Q: What chemical problem does this site pose for a binder?

A: The target, a glycoside hydrolase family GH114 TIM-barrel domain protein from Hyphomicrobiales, mixes acidic and basic side chains with aromatic and aliphatic ones here. A binder must cover nonpolar surface while accommodating the charges beside it. All structures and outcomes that follow are computed, with each effect resting on how a modelled interface scores.

Q: The target sequence is: MRLPRRTMLKLLSASLAVLSGRPGWARAAPNGERRRLLDEVSFWGCQYQNIDIEALAASALDLIVVEPSLSDDLGLFISAEEVERLKRKPDGGRRLVLAYLSIGEADTKRWFWPERWRREAPDWLGPENTAWPGSHPVKYWDEAWAELLLGEEPGLLRQILDRGYDGALLDRVDAFADWTATVPDADERMVSLVREIGETARQRDGDFLLLPQNAEPLLRYRGYVDAIDAVNKESLLTGLECQNCLNSPSDVDWSLDYFRLVDSGEIKRLATEYVSDPAMIPSLSRELNRLGFTPFFGVRALDATPVARAP

The starting 67-residue minibinder is: MFDERFFAQRARRLAVEQRPDAKPTGDLVRVDDDDRDFPVYRLDFEDDNAYFYLTPGGITYEREEDR

Backbone model:
Amino acid sequence: MRLPRRTMLKLLSASLAVLSGRPGWARAAPNGERRRLLDEVSFWGCQYQNIDIEALAASALDLIVVEPSLSDDLGLFISAEEVERLKRKPDGGRRLVLAYLSIGEADTKRWFWPERWRREAPDWLGPENTAWPGSHPVKYWDEAWAELLLGEEPGLLRQILDRGYDGALLDRVDAFADWTATVPDADERMVSLVREIGETARQRDGDFLLLPQNAEPLLRYRGYVDAIDAVNKESLLTGLECQNCLNSPSDVDWSLDYFRLVDSGEIKRLATEYVSDPAMIPSLSRELNRLGFTPFFGVRALDATPVARAP
Amino acid sequence: MFDERFFAQRARRLAVEQRPDAKPTGDLVRVDDDDRDFPVYRLDFEDDNAYFYLTPGGITYEREEDR
């Protein structure tokens, strides 16, 4: 006996909706919930190494950025269940959980690099930077790079989406500056890549958050601002002369002038300072908040669970 | 377009990443290097110098003592 396809689909759809509740992760139109949560973030941090899911879950952080790979060598990843657990704060509130994603440079030691590229590097992969073993510049406008990030295999963005992350922190967006001497439109090419990442992700998850790190000169491009939800600025107030040194007023103003191109409500402003002197933190925190930046005070290795101030 | 101010900030952040406690004795200065297609910059320290320059798609760092 064959049921009409239309009747079968109605029955299946009703059953799935009743039993499961329609999952919010499956191709949902934007409802603004993640953006509202982002706007309310007052306490956030990053951890890329020595990740302890239980310690992060027990924290009071409103937003965390994590490296999805727990071990490249062992093929261990933060699971979708672990991401979902991280979304719950101990007080019953919602935490935003973002994945780290480098889009402007490559580390060939990563789990997703095919063996064939280790034997014969693609033309879009530059030589290893001897100052940082394993790090290679990338012609990030090459279609092969976009396929690695956005395609089906290894499909880095797809894997982030499949695991239920709220968004991605995009690292090495400032790589455009390394190319401008030989590629005059390198900045516009980076804007195009960031827009493509956002478009691809939001076809699947309409509220997916994009959080570029640094690259504040790109804020002059409307297409860039429209594609992103936040910026994390490293070393806004400190760290251009020494770890525990204040930046000059002119260096601070240079970065702030780019942020002033964007209305205060259009993007969330986050900052990371790597001071090791805890006596500096209260005044830096007050100044960052006064400037409209939500601070994170981290260790440079990002190998420690970010902590709230002691209770 | 090459932005010298942006390069200078990135170079100084890189120097601090490599040597967190070492404070430069002056500003980043351009030095002539006839063998390169793009500028070389020097940052002076009490005990050493660091040199910063573009490579294809990268910024790199060399200390005077390693040259």

What does G57D do, in a binder loop?

A: Gly57 only grazes the target's Pro137, Asp178 and Trp179. Predicted affinity is higher with aspartate, and this variant becomes the parent. Asp57 forms a salt bridge with the target's Lys139, a likely source of the gain, though contacts also shift elsewhere.

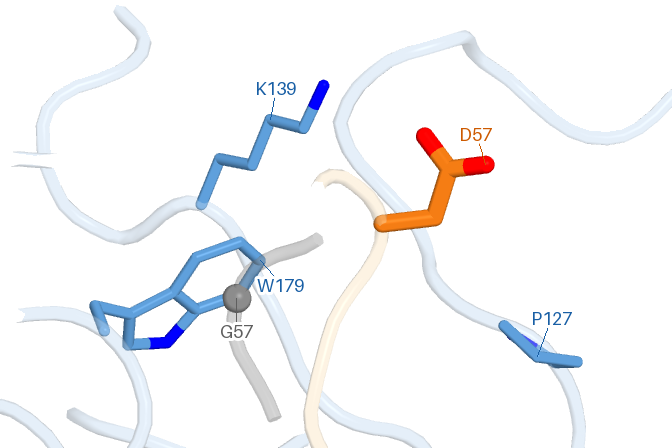
G57D near the target's Pro127, Lys139 and Trp179, with the old side chain gray, the new one orange and target residues blue. The close-ups each come from a single predicted structure, whose polar contacts are dashed; the text follows the consensus of the predictions, so the two can differ.

Q: How does Q9M fare in the binder's helix?

A: Gln9 lies against the target's Leu240 and Trp254 and hydrogen-bonds to Asp251. The variant is level by the score, so the parent stays. Methionine touches the same residues without hydrogen bonds, and its nonpolar contact may make up for them.

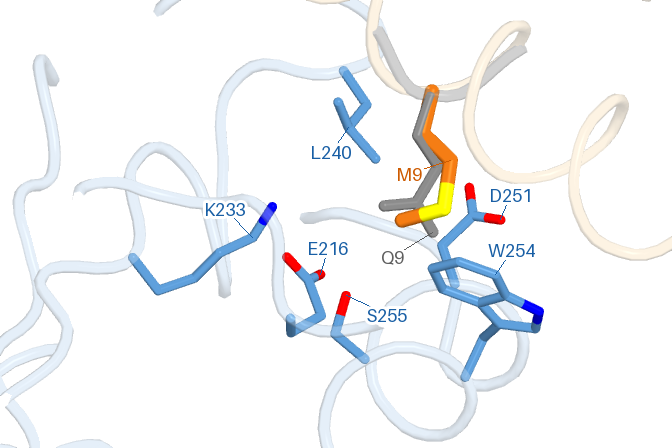
Q9M with the target's Leu240, Asp251 and Trp254.

Q: What about F6L, a turn earlier?

A: Phe6 nestles among the target's Asp174, Phe176, Ala177, Ala215, Pro217 and Trp254. Leucine is predicted to bind worse and is dropped. It no longer reaches Asp174 or Ala215, and the binder's Arg10 loses its salt bridge to Asp174. The broad aromatic ring probably fills this largely nonpolar pocket better.

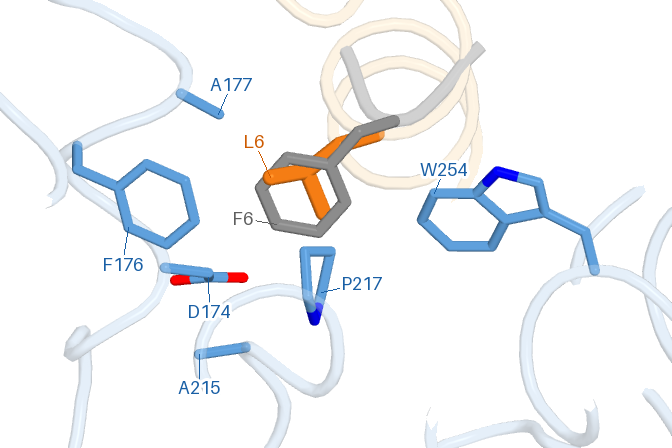
F6L among the target's Asp174, Phe176, Ala177, Ala215, Pro217 and Trp254.

Q: L14K puts a charge on the helix. What follows?

A: Leu14 rests on the target's Trp132. Predicted affinity is essentially unchanged, and leucine stays. Lysine still touches the ring, presumably through its hydrocarbon stem. It also approaches the target's positive Arg172, and the binder's Glu17 loses a hydrogen bond to Trp132, with no evident net cost.

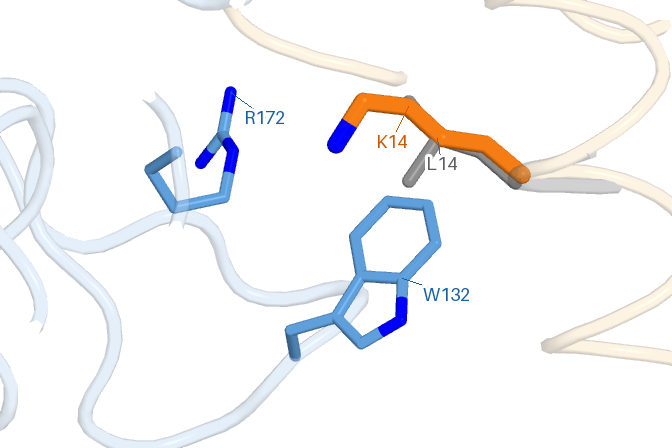
L14K beside the target's Trp132 and Arg172.

Q: And P56L, in the loop next to Asp57?

A: Pro56 lightly brushes the target's Lys139, Trp179 and Thr182. The variant underperforms by a wide margin in silico and is discarded. Leucine makes fuller contact with Trp179 and Thr182, but the bridge from Asp57 to Lys139 disappears. Proline's rigid backbone may hold the loop in the shape that bridge needs.

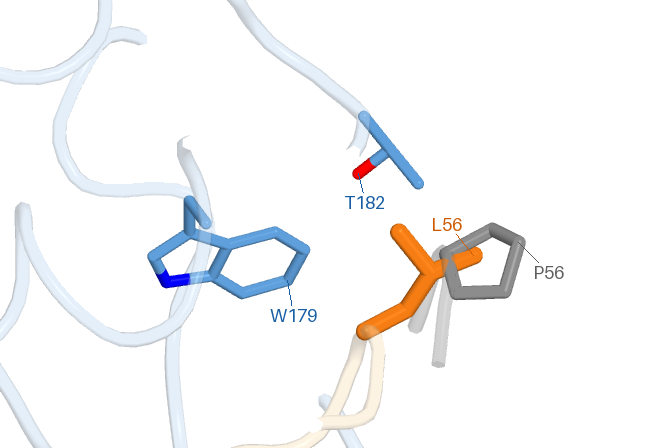
P56L with the target's Trp179 and Thr182.

Q: Back on the helix, what does R12T do?

A: In the parent, Arg12 lies along the target's Leu240 and forms a salt bridge with Glu241. Predicted affinity is much lower with threonine, so arginine stays. Thr12 still touches Leu240 but cannot replace the bridge, and the binder's Gln9 loses its hydrogen bonds to Asp251. Both losses may contribute.

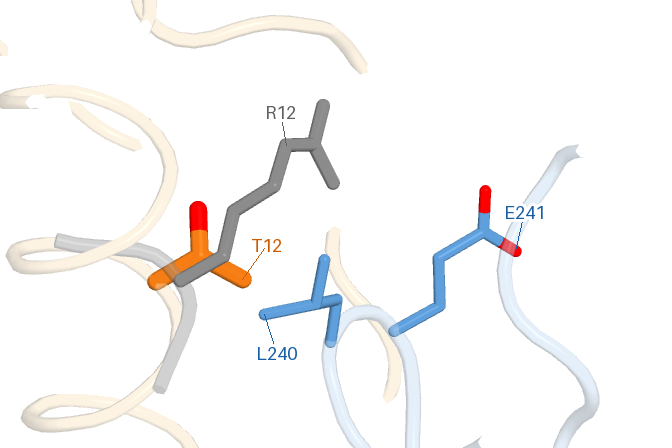
R12T beside the target's Leu240 and Glu241.

Q: What about R12W at the same position?

A: This replaces the same arginine, paired with Glu241, with a large neutral ring. It is far inferior by the score and is not kept. Trp12 covers the target's Gly239, Leu240 and Glu241 and hydrogen-bonds to the Gly239 backbone. Yet, as with threonine, the salt bridge and Gln9's bonds to Asp251 are gone. The position seems to need a long, positive side chain rather than bulk alone.

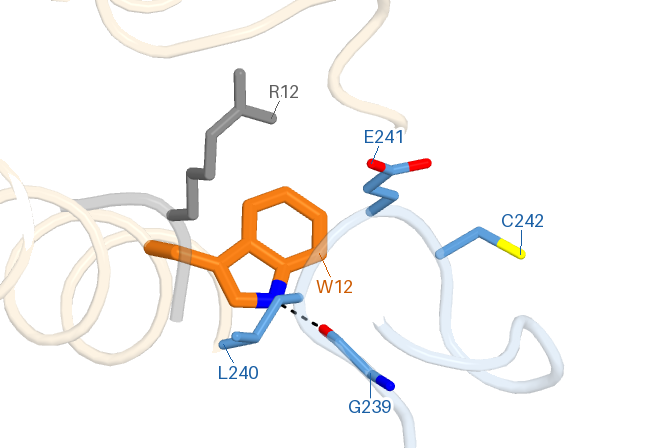
R12W with the target's Gly239, Leu240, Glu241 and Cys242.

Q: How does E17Q fare, further along the helix?

A: Glu17 hydrogen-bonds to the target's Trp132 and touches both that residue and Arg300. The variant is predicted to bind about equally well, leaving the parent in place. Glutamine retains only the Arg300 contact, suggesting that the charge and the bond to Trp132 add little overall.

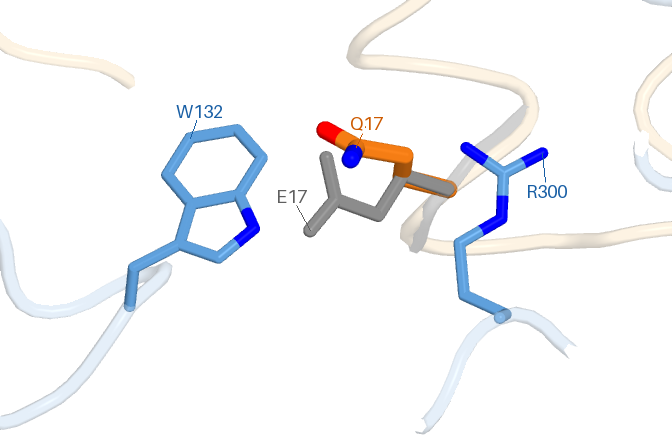
E17Q near the target's Trp132 and Arg300.

Q: And E17M?

A: This swaps the same glutamate, between Trp132 and Arg300, for a nonpolar chain. It ties with the parent in silico and is not adopted. Methionine also keeps only Arg300, while the binder's Tyr61 gains a backbone hydrogen bond to the target's Thr130. Polarity appears optional at position 17.

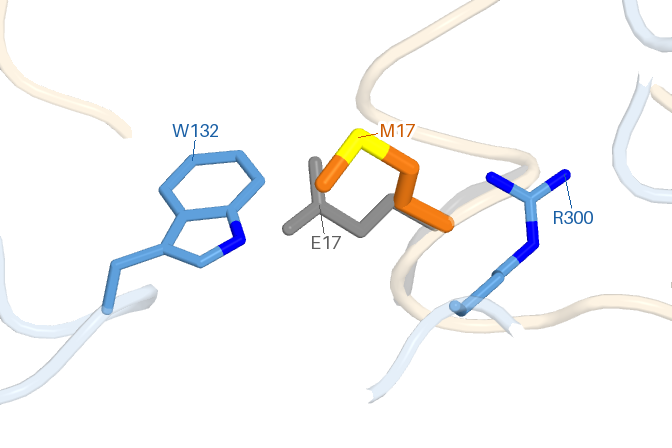
E17M near the target's Trp132 and Arg300.

Q: What does the neighboring substitution V16I do?

A: Val16 sits against the target's Gly239, Glu241 and Cys242. Predicted affinity holds steady, and valine stays. Isoleucine trades Gly239 for Leu240, and the binder's Arg12 gains a hydrogen bond to the Leu240 backbone. Either branched side chain seems to fit.

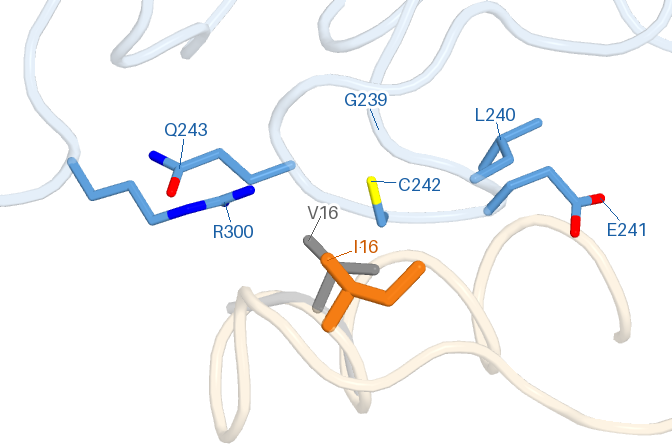
V16I with the target's Gly239, Leu240, Glu241 and Cys242.

Q: What happens with I59S, on the binder's fourth strand?

A: Ile59 presses against the target's Asp178. Serine is predicted to bind much worse and is set aside. It only skims the target's Asn129, Trp132 and Asp178, and the binder's Glu17, Lys23 and Pro39 lose contacts too. A small polar side chain probably leaves a gap that loosens the wider fit.

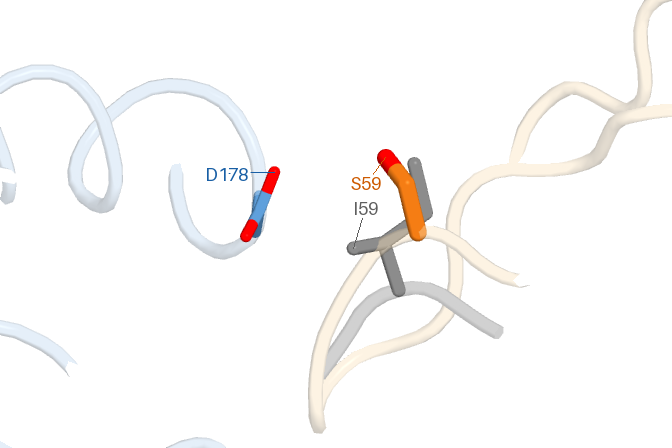
I59S near the target's Asp178.

Q: And Y61H, on that same strand?

A: Tyr61 contacts the target's Ala131 and Trp132. The score does not separate this variant from the parent, so tyrosine stays. The smaller histidine keeps Ala131 but loses Trp132, which suggests that this ring contact is dispensable.

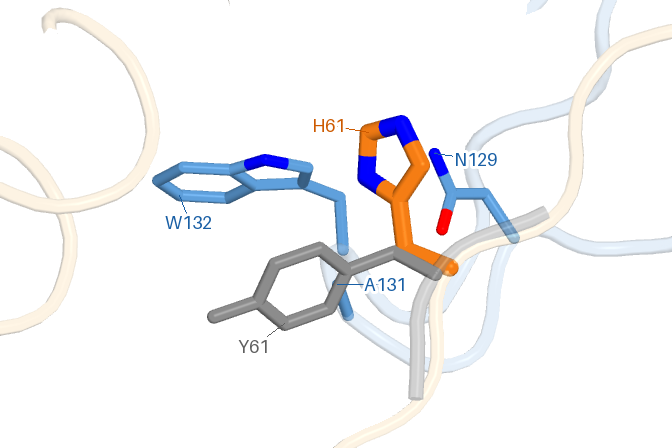
Y61H with the target's Asn129, Ala131 and Trp132.

Q: What does F2S do, in the binder's N-terminal loop?

A: Phe2 leans on the target's Thr180. The variant performs comparably in silico and is not carried forward. Serine makes only glancing contact with the target's Trp254 and Tyr258, while the binder's Leu54 picks up Asp178. This phenylalanine is probably peripheral.

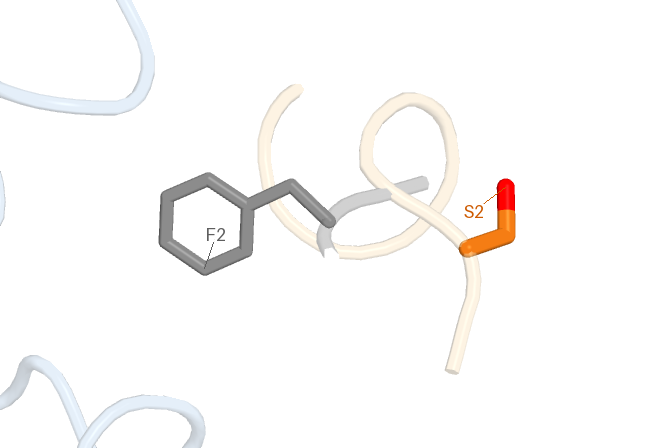
F2S, with no target residue close enough to be drawn.

Q: How does I59L fare?

A: It replaces the isoleucine against the target's Asp178 with an isomer. The variant outperforms the parent in silico and takes its place. Leu59 still touches Asp178, while the binder's Leu54 gains contact with Ala181 and its Arg10 loses the bridge to Asp174. These contacts do not clearly explain the gain. Given the serine result, nonpolar bulk seems to matter, and leucine's branching may fit better.

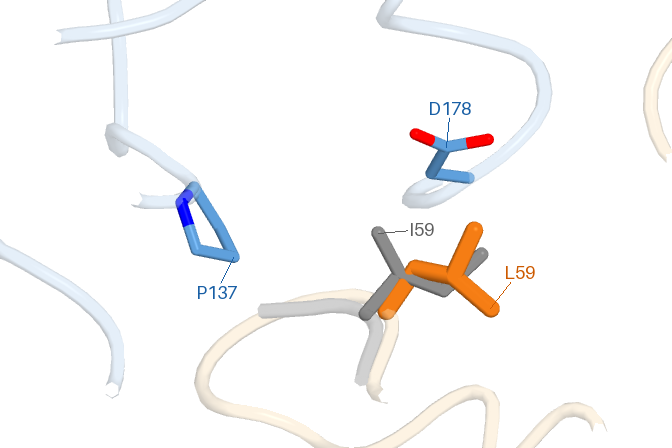
I59L with the target's Pro137 and Asp178.

Q: Which design comes out best overall?

A: The one carrying G57D and I59L, which is predicted to bind better than the start and has a confidently modelled interface.

Its sequence is: MFDERFFAQRARRLAVEQRPDAKPTGDLVRVDDDDRDFPVYRLDFEDDNAYFYLTPDGLTYEREEDR

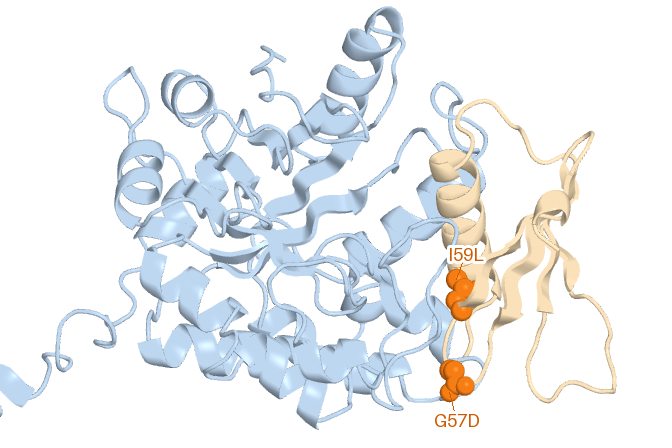
The final complex, with the target pale blue, the binder pale orange and the side chains changed by G57D and I59L as orange spheres.

Q: So what does this target want from a binder?

A: On the binder's helix, the predictions favor an aromatic ring at position 6, in the target's pocket around Phe176, Pro217 and Trp254, and arginine at 12, facing Glu241. In the loop and strand, they favor proline at 56, aspartate at 57 opposite the target's Lys139, and leucine at 59 against Asp178.

The binder's Arg5, Arg10 and Arg13 also form modelled salt bridges, with the target's Asp251, Asp178 and Asp174 respectively, but no substitution tests them. Binder positions 2, 9, 14, 16, 17 and 61 tolerate the replacements tried without gaining from them.

The predictions argue against shrinking Phe6, neutralizing position 12, swapping Pro56 for leucine or putting a small polar residue at 59. New contacts are a poor guide when they come at the expense of a salt bridge, as Trp12 and Leu56 suggest.